The target is a DUF3794 domain-containing protein.

Target sequence: MLDCTELVTHCHKVYDANTRQNKIVTKLIENVSWFREERCVQSDKQISTADIVKVRIPLTKRDNVPQIAKGDILIHGKVEIEGLTLGELRKEYPDSMEVQSVTYNIHSNSYSRHIRCSGI

Starting minibinder sequence: SPKLSKEELDEVLIKLAQLLEFFGFGDRKKFQKNYNNIKKRLKSEMNPELDKLFDEVMEVVNSTDPDDVEEEKYQEFEKIIDKIINILQKRKNQ

Computed backbone of the complex, before any changes:
């Protein structure tokens, strides 16, 4: 297999009816491609930067389709989360992104099926 | 050169699907490197139909801004790649 891909920790919030509190559920996703593009926006006397992250998750030979939604956090790499909110995750793990869009190409050829995510 | 084995074709099919990644990310250096490698590996499998499809791939690539790959262009690109994959997948399964 020639596909050397990266790891991503998918984080999302789930309501726990037993505790009446939200909790963060994480799942490791393997064989992911992670691309970070730094955009520099210059106005008059200030320079601002915004990183765009694009993530591709091939579904070739994958039994389960990860369920990723707008607002979830993807962290680059494998991490263990303890007691943090989604907002706190962004501060603790700067190499991460909040999902702004997700596309499920699940009806195409089995080799080309995938999920695309983008965000900041 | 001899025809590709099922395993060799499977590797090429995976690399073809990876072109979707390089195209969508706008990584034209990785795209071109992998495109050339794929065509080299497929030398024994090429025919006029495949040649035309690979040319169509480059037409979409060359007409697409790598810094702003619109969904319509991505879909156009994916459609052509899927045609190539379907042809080769049929050969792998024979």
């Amino acid at each position: 297999m020639l596909d050397c891909t990266e790891l991503v920790t998918h984080c999302h919030k789930v309501y726990d009816a037993n505790t009446r509190q939200n909790k963060i559920v994480t799942k490791l996703i393997e064989n992911v491609s992670w691309f970070r593009e730094e955009r520099c926006v210059q106005s008059d006397k200030q320079i601002s930067t915004a990183d765009i992250v694009k993530v591709r998750i091939p579904l070739t030979k994958r039994d389960n389709v990860p369920q990723i939604a707008k607002g979830d956090i993807l962290i680059h790499g494998k991490v263990e989360i303890e007691g943090l909110t989604l907002g706190e995750l962004r501060k603790e793990y700067p190499d991460s992104m909040e999902v702004q869009s997700v596309t499920y190409n699940i009806h195409s050829n089995s080799y080309s099926r995938h999920i695309r995510c983008s965000g900041i | 050169s001899p025809k590709l084995s099922k395993e060799e074709l499977d590797e090429v099919l995976i690399k073809l699907a990876q072109l979707l990644e390089f195209f969508g990310f706008g990584d034209r250096k990785k795209f071109q490197k992998n495109y050339n490698n794929i065509k080299k590996r497929l030398k024994s499998e090429m025919n006029p139909e495949l040649d035309k499809l690979f040319d169509e791939v480059m037409e979409v690539v060359n007409s697409t801004d790598p810094d702003d790959v619109e969904e319509e262009k991505y879909q156009e690109f994916e459609k052509i790649i899927d045609k190539i994959i379907n042809i080769l997948q049929k050969r792998k399964n024979q």

All structures and binding effects here are model predictions, and experiments might show something different.

## Step 1: positions 21 and 67

The binder changes from E to T at position 21, in helix 1, and from D to H at position 67, in a loop. E21 hydrogen-bonds to target S33 and lies against target R56, while D67 sits near the like charge of target E37.

The double variant is a keeper, predicted to bind better than the start, and becomes the baseline for further changes. T21 hydrogen-bonds to target R56, H67 does so to target E37, and binder Q18 and F22 now meet target D3. Relief of charge repulsion may help, but neither change is tested alone.

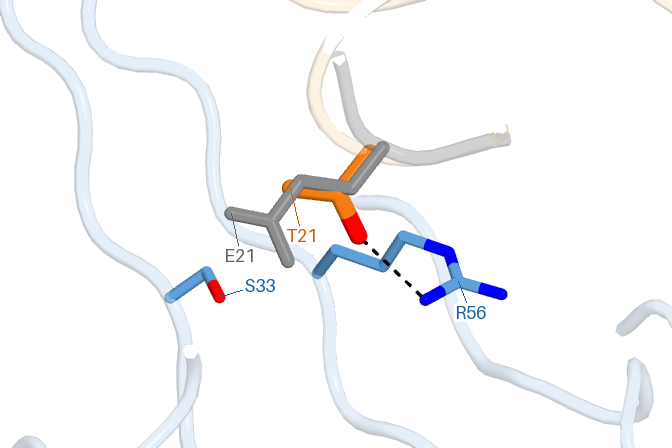
E to T at position 21 beside target S33 and R56, with the old side chain gray, the new one orange and target residues blue. Throughout, dashed lines are the polar contacts of just the one model drawn; the text goes by what most predictions agree on, which may be fewer bonds.

## Step 2: positions 67 and 71

This step pairs H to R at loop position 67 with E to Y at position 71, in helix 4. H67 hydrogen-bonds to target E37, and E71 forms a salt bridge with target R116.

The variant is modelled as about equal in binding to the baseline, which stays. R67 only grazes target E37 and R39, as Y71 does target T103 and R116. Neither original polar link appears essential.

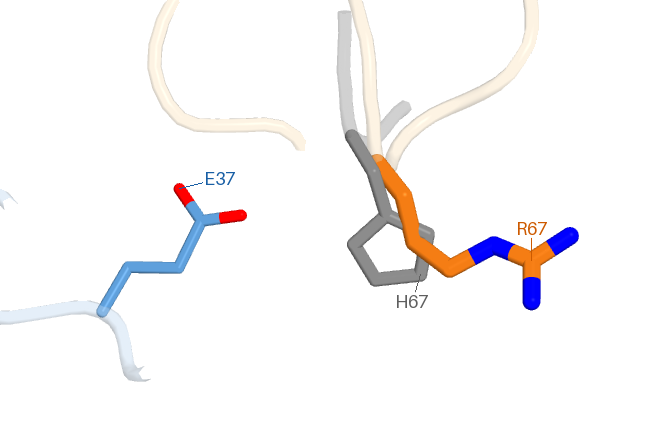
H to R at position 67, with target E37.

## Step 3: position 27

The change is D to Q at position 27, a loop site with no steady target contact.

It seems to enhance predicted affinity and joins the baseline. Q27 rests against target F35, while binder Q18 loses its packing with target D3. A longer, neutral side chain probably suits the aromatic ring better than a short acid.

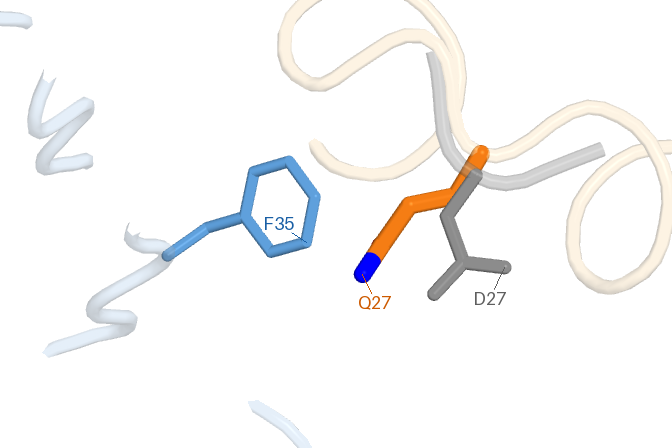
D to Q at position 27, with target F35.

## Step 4: position 85

In helix 4, I to Y at position 85 replaces a side chain nestled against target N109 and Y111.

With this change, binding is expected to be poorer, so I85 stays. Y85 still meets target Y111, but binder D10, L13 and I14 all lose their hold on that residue. The larger ring may disturb the seat for target Y111, a cost that new contacts from binder L20 and T21 apparently do not repay.

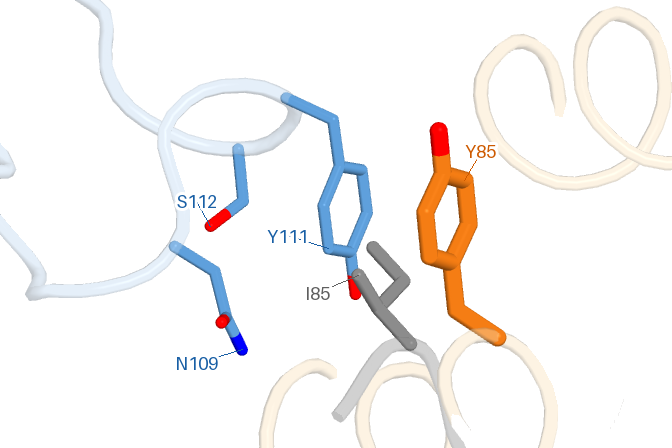
I to Y at position 85, with target N109, Y111 and S112.

## Step 5: position 21

The change is T to W at position 21, where the helix 1 threonine hydrogen-bonds to target R56.

The prediction is a worse binder, and T21 remains. W21 lies against target R56, P58 and H114 without that hydrogen bond. Binder L20, F25 and H67 lose contacts with target R56, V55 and E37, respectively, suggesting that the bulky indole unsettles the surrounding fit.

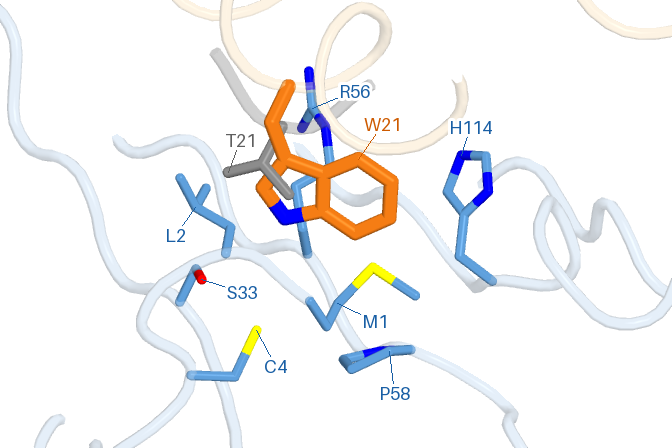
T to W at position 21, with target residues including R56, P58 and H114.

## Step 6: position 22

F to P at position 22 replaces a helix 1 ring that leans on target D3.

The proline variant brings no clear gain or loss in predicted binding and is not kept. P22 just brushes target L2. Nearby contacts shift, and binder N86 loses its hydrogen bond to target N109. Although proline often strains helices, this site appears to tolerate it.

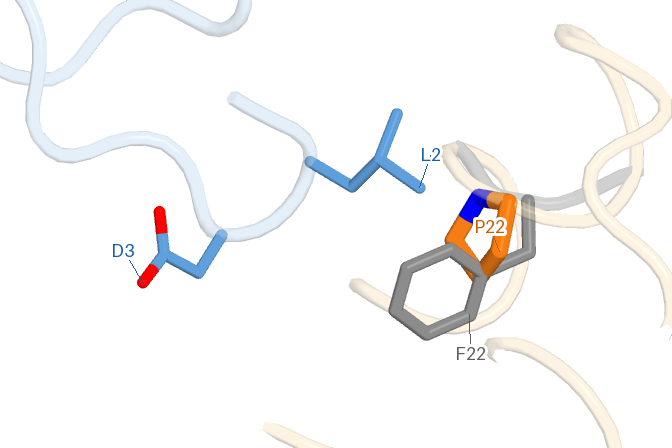
F to P at position 22, with target L2 and D3.

## Step 7: position 22

F to I at position 22 swaps the same ring, beside target D3, for a branched aliphatic side chain.

This variant is computed to bind more weakly than the baseline and is set aside. I22 scarcely reaches target D3. Binder F25 slips from target V55 and R56, and binder N86 from target N109, although binder K30 gains a salt bridge to target D3. Proline shares several of these losses without penalty, so the contacts do not clearly explain the result.

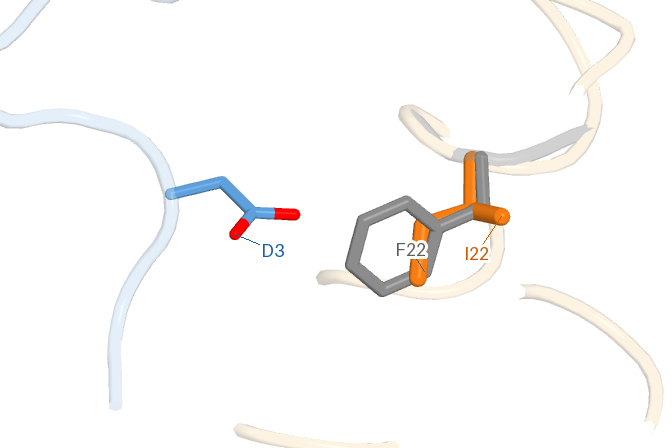
F to I at position 22, with target D3.

## Step 8: position 22

F to Y at position 22 adds a hydroxyl to the ring that touches target D3.

This seems to leave predicted affinity intact, and F22 stays. Y22 keeps the packing and adds a hydrogen bond to target D3. That bond may only repay the cost of displacing water from both groups.

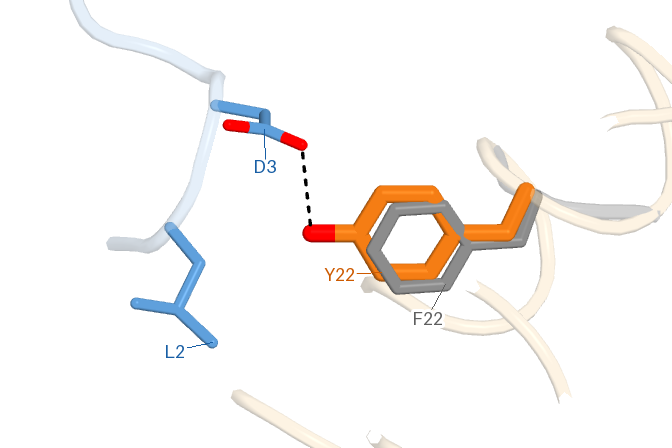
F to Y at position 22, with target L2 and D3.

## Step 9: position 68

D to G at position 68 removes a loop side chain that has no lasting contact with the target.

If this change is made, binding is expected to be comparable, so the baseline stands. G68 makes only glancing contact with target R39. The aspartate probably contributes little to the interface.

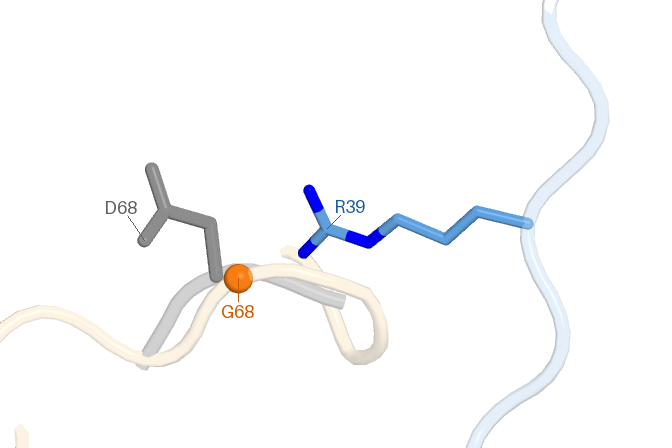
D to G at position 68, with target R39.

## Step 10: positions 67 and 92

H to Q at loop position 67 comes with K to L at position 92, in helix 4. H67 hydrogen-bonds to target E37 and has a backbone hydrogen bond with target R39. K92 hydrogen-bonds to target Y111.

The pair is predicted to be roughly neutral for binding and is not carried forward. Q67 hardly reaches target E37, and L92 has no steady partner. Binder D10 gains packing with target Y111, and binder Y74 engages target H114, which may offset the losses.

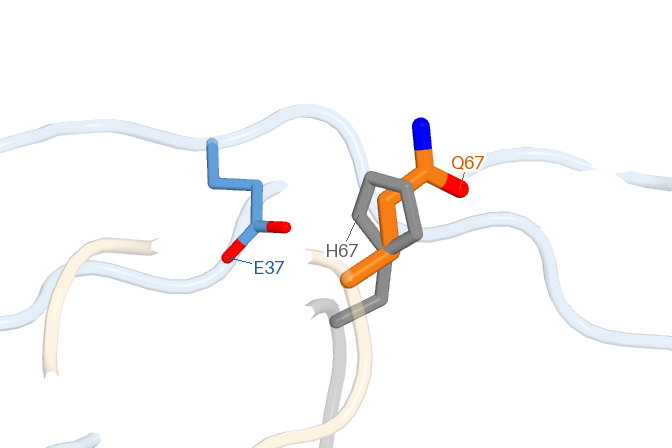
H to Q at position 67, with target E37.

## Step 11: position 18

The change is Q to Y at position 18, in helix 1, where glutamine only skims target L2 and D3.

The tyrosine variant is about level in predicted binding, so Q18 stays. Y18 lies along target L2, D3 and C4, hydrogen-bonding to the C4 backbone and to target S33. Among other shifts, binder L20 leaves target S112 and binder K92 releases target Y111. The new contacts may simply trade against old ones.

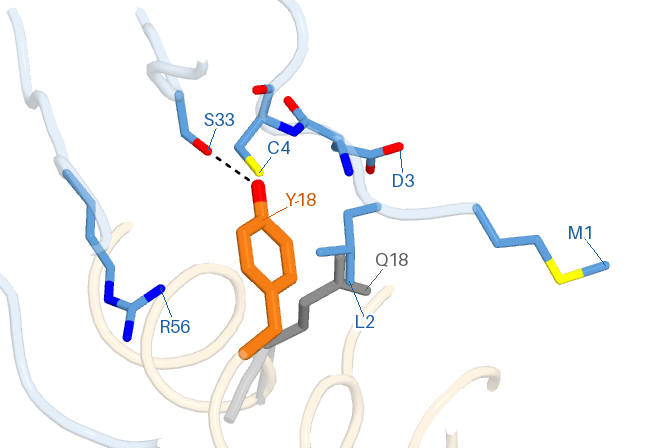
Q to Y at position 18, with target residues including L2, D3, C4 and S33.

## Step 12: position 17

A to Y at position 17 replaces a helix 1 methyl group that sits against target Y111.

Relative to the baseline, this is predicted to be a far weaker binder, and A17 stays. No reliable bound arrangement emerges, so new contacts cannot be described. The likely reason is that tyrosine cannot fit the space alanine occupies.

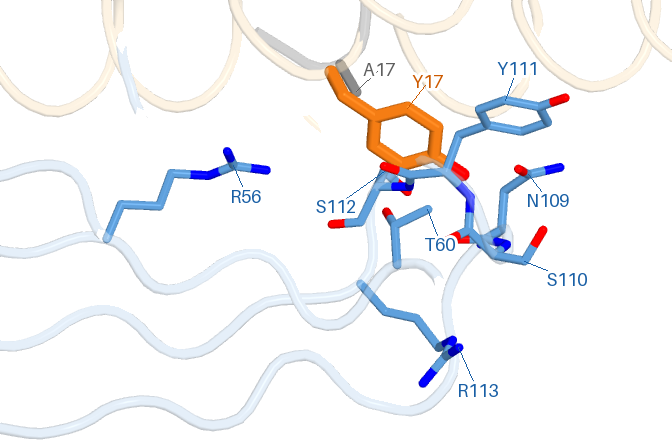
A to Y at position 17, overlaid on the baseline's pose, with target residues including R56, Y111 and S112.

## Step 13: position 39

The binder changes from K to R at position 39, in helix 2, where lysine makes no steady target contact.

Modelled affinity appears essentially unchanged, and the lysine is retained. The arginine finds no target partner either, although binder D10 gains packing with target Y111. A swap that preserves charge outside the interface plausibly matters little.

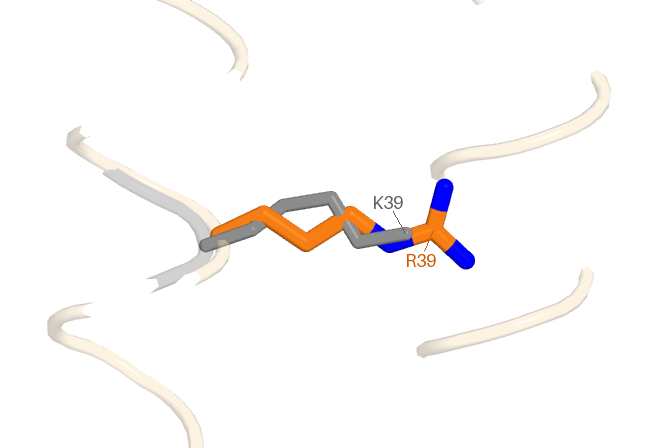
K to R at binder position 39, with no target residue near enough to draw.

## Step 14: position 89

Q to E at position 89 alters a helix 4 residue that hydrogen-bonds to target N109 and rests on target Y111.

With glutamate here, binding is expected to be similar, and the baseline keeps Q89. E89 retains the packing but loses the hydrogen bond. That bond may be dispensable, or balanced by new contacts such as a hydrogen bond from binder D82 to target S108.

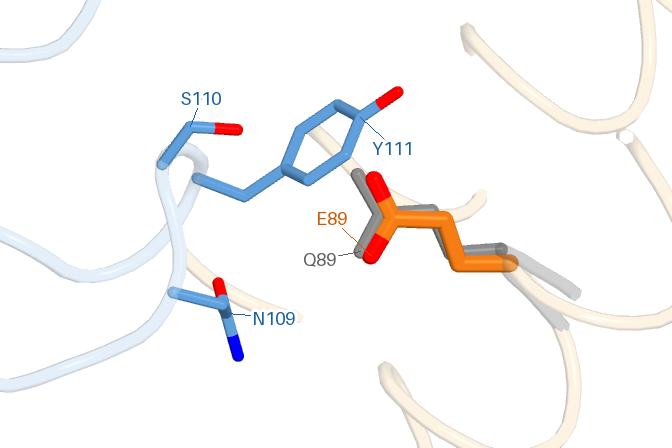
Q to E at position 89, with target N109, S110 and Y111.

## Step 15: positions 82 and 89

Helix 4 takes D to N at position 82 and Q to H at position 89. D82 hydrogen-bonds to target S112, while Q89 bonds to target N109 and touches target Y111.

The computed result is a worse binder, so neither change is kept. N82 hydrogen-bonds to target N109 and S112, and H89 still touches target Y111. However, binder positions 85, 86 and 89 all lose contact with target N109. A looser grip on this target loop may be responsible, though the blame cannot be assigned to either change alone.

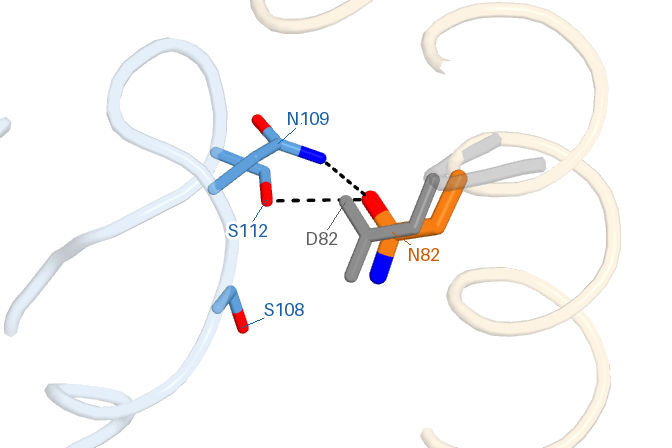
D to N at position 82, with target S108, N109 and S112.

## Step 16: position 25

F to M at position 25 replaces a helix 1 ring spread across target strand residues S33, F35, K54, V55 and R56.

The methionine variant is dropped, with much worse predicted binding. M25 keeps these partners except target R56. Binder H67 also loses its hydrogen bond to target E37, as binder N86 and Q89 do to target N109. A flat, rigid ring probably steadies the binder on the strands better than a flexible chain.

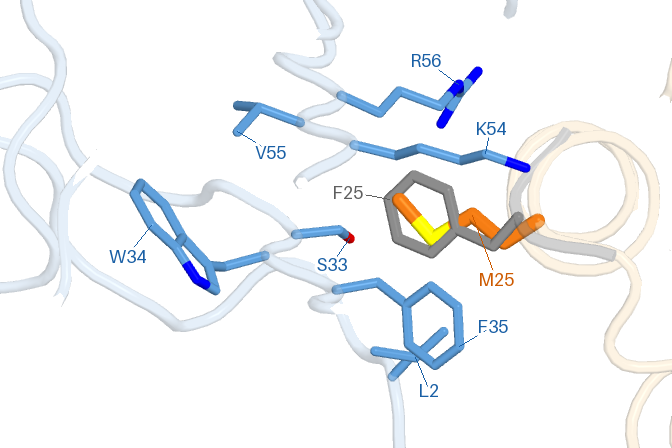
F to M at position 25, with target residues including S33, F35, K54, V55 and R56.

## Step 17: position 74

The change is Y to Q at position 74, in helix 4, where tyrosine lies against target R116.

This variant is modelled as a stronger binder and becomes the baseline. Q74 still meets target R116. Binder D10, T21 and E78 gain packing with target Y111, R56 and H114, respectively, while binder A17 eases off target Y111 and binder F25 off target V55. The slimmer side chain may let the helices settle more favorably.

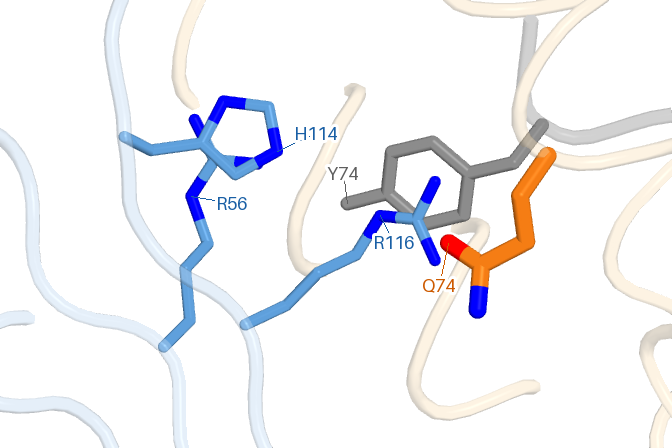
Y to Q at position 74, with target R56, H114 and R116.

## Step 18: position 85

I to F at position 85 replaces the helix 4 isoleucine that touches target N109 and Y111.

If this change is made, binding is expected to be far poorer, so I85 remains. F85 keeps both partners and reaches target S112, but binder D10 and I14 lose their packing with target Y111. As with tyrosine here, an aromatic ring seems to crowd target Y111 away from helix 1.

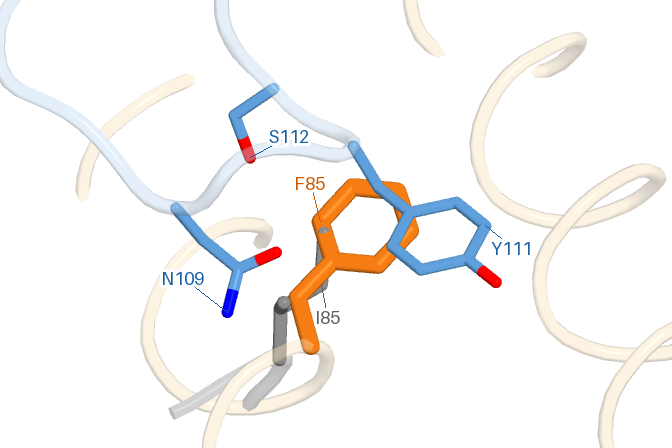
I to F at position 85, with target N109, Y111 and S112.

## The resulting design

The best design overall carries E to T at position 21, D to Q at position 27, D to H at position 67 and Y to Q at position 74. It is predicted to bind far better than the start, and its interface is modelled with confidence.

Final sequence: SPKLSKEELDEVLIKLAQLLTFFGFGQRKKFQKNYNNIKKRLKSEMNPELDKLFDEVMEVVNSTDPHDVEEEKQQEFEKIIDKIINILQKRKNQ

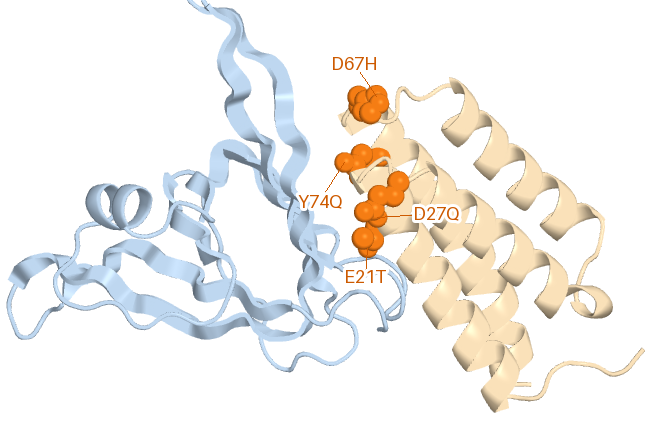
The whole final complex, with the target pale blue, the binder pale orange and side chains that differ from the start as orange spheres.

## What the target wants

The predictions favor a snug seat for target Y111, formed by binder D10, L13, I14, I85, Q89 and K92. They prefer isoleucine to aromatic rings at position 85, and small alanine to tyrosine at nearby position 17. Polar binder residues D82, N86 and Q89 hold the same target loop through N109 and S112.

On the target's strands, the predictions favor an aromatic ring at binder position 25, compact threonine at 21 and neutral glutamine at 27. Near target R116, they prefer glutamine to tyrosine at binder position 74, flanked by salt bridges from binder E71 and E78. A nonacidic residue at binder position 67 appears to suit target E37, though it is only tested in paired changes.

Extra contacts from binder positions 18 and 22 to the target's N-terminus bring no predicted gain. The predictions argue against bulky rings at binder positions 17, 21 and 85, isoleucine at 22, methionine at 25, and asparagine at 82 combined with histidine at 89.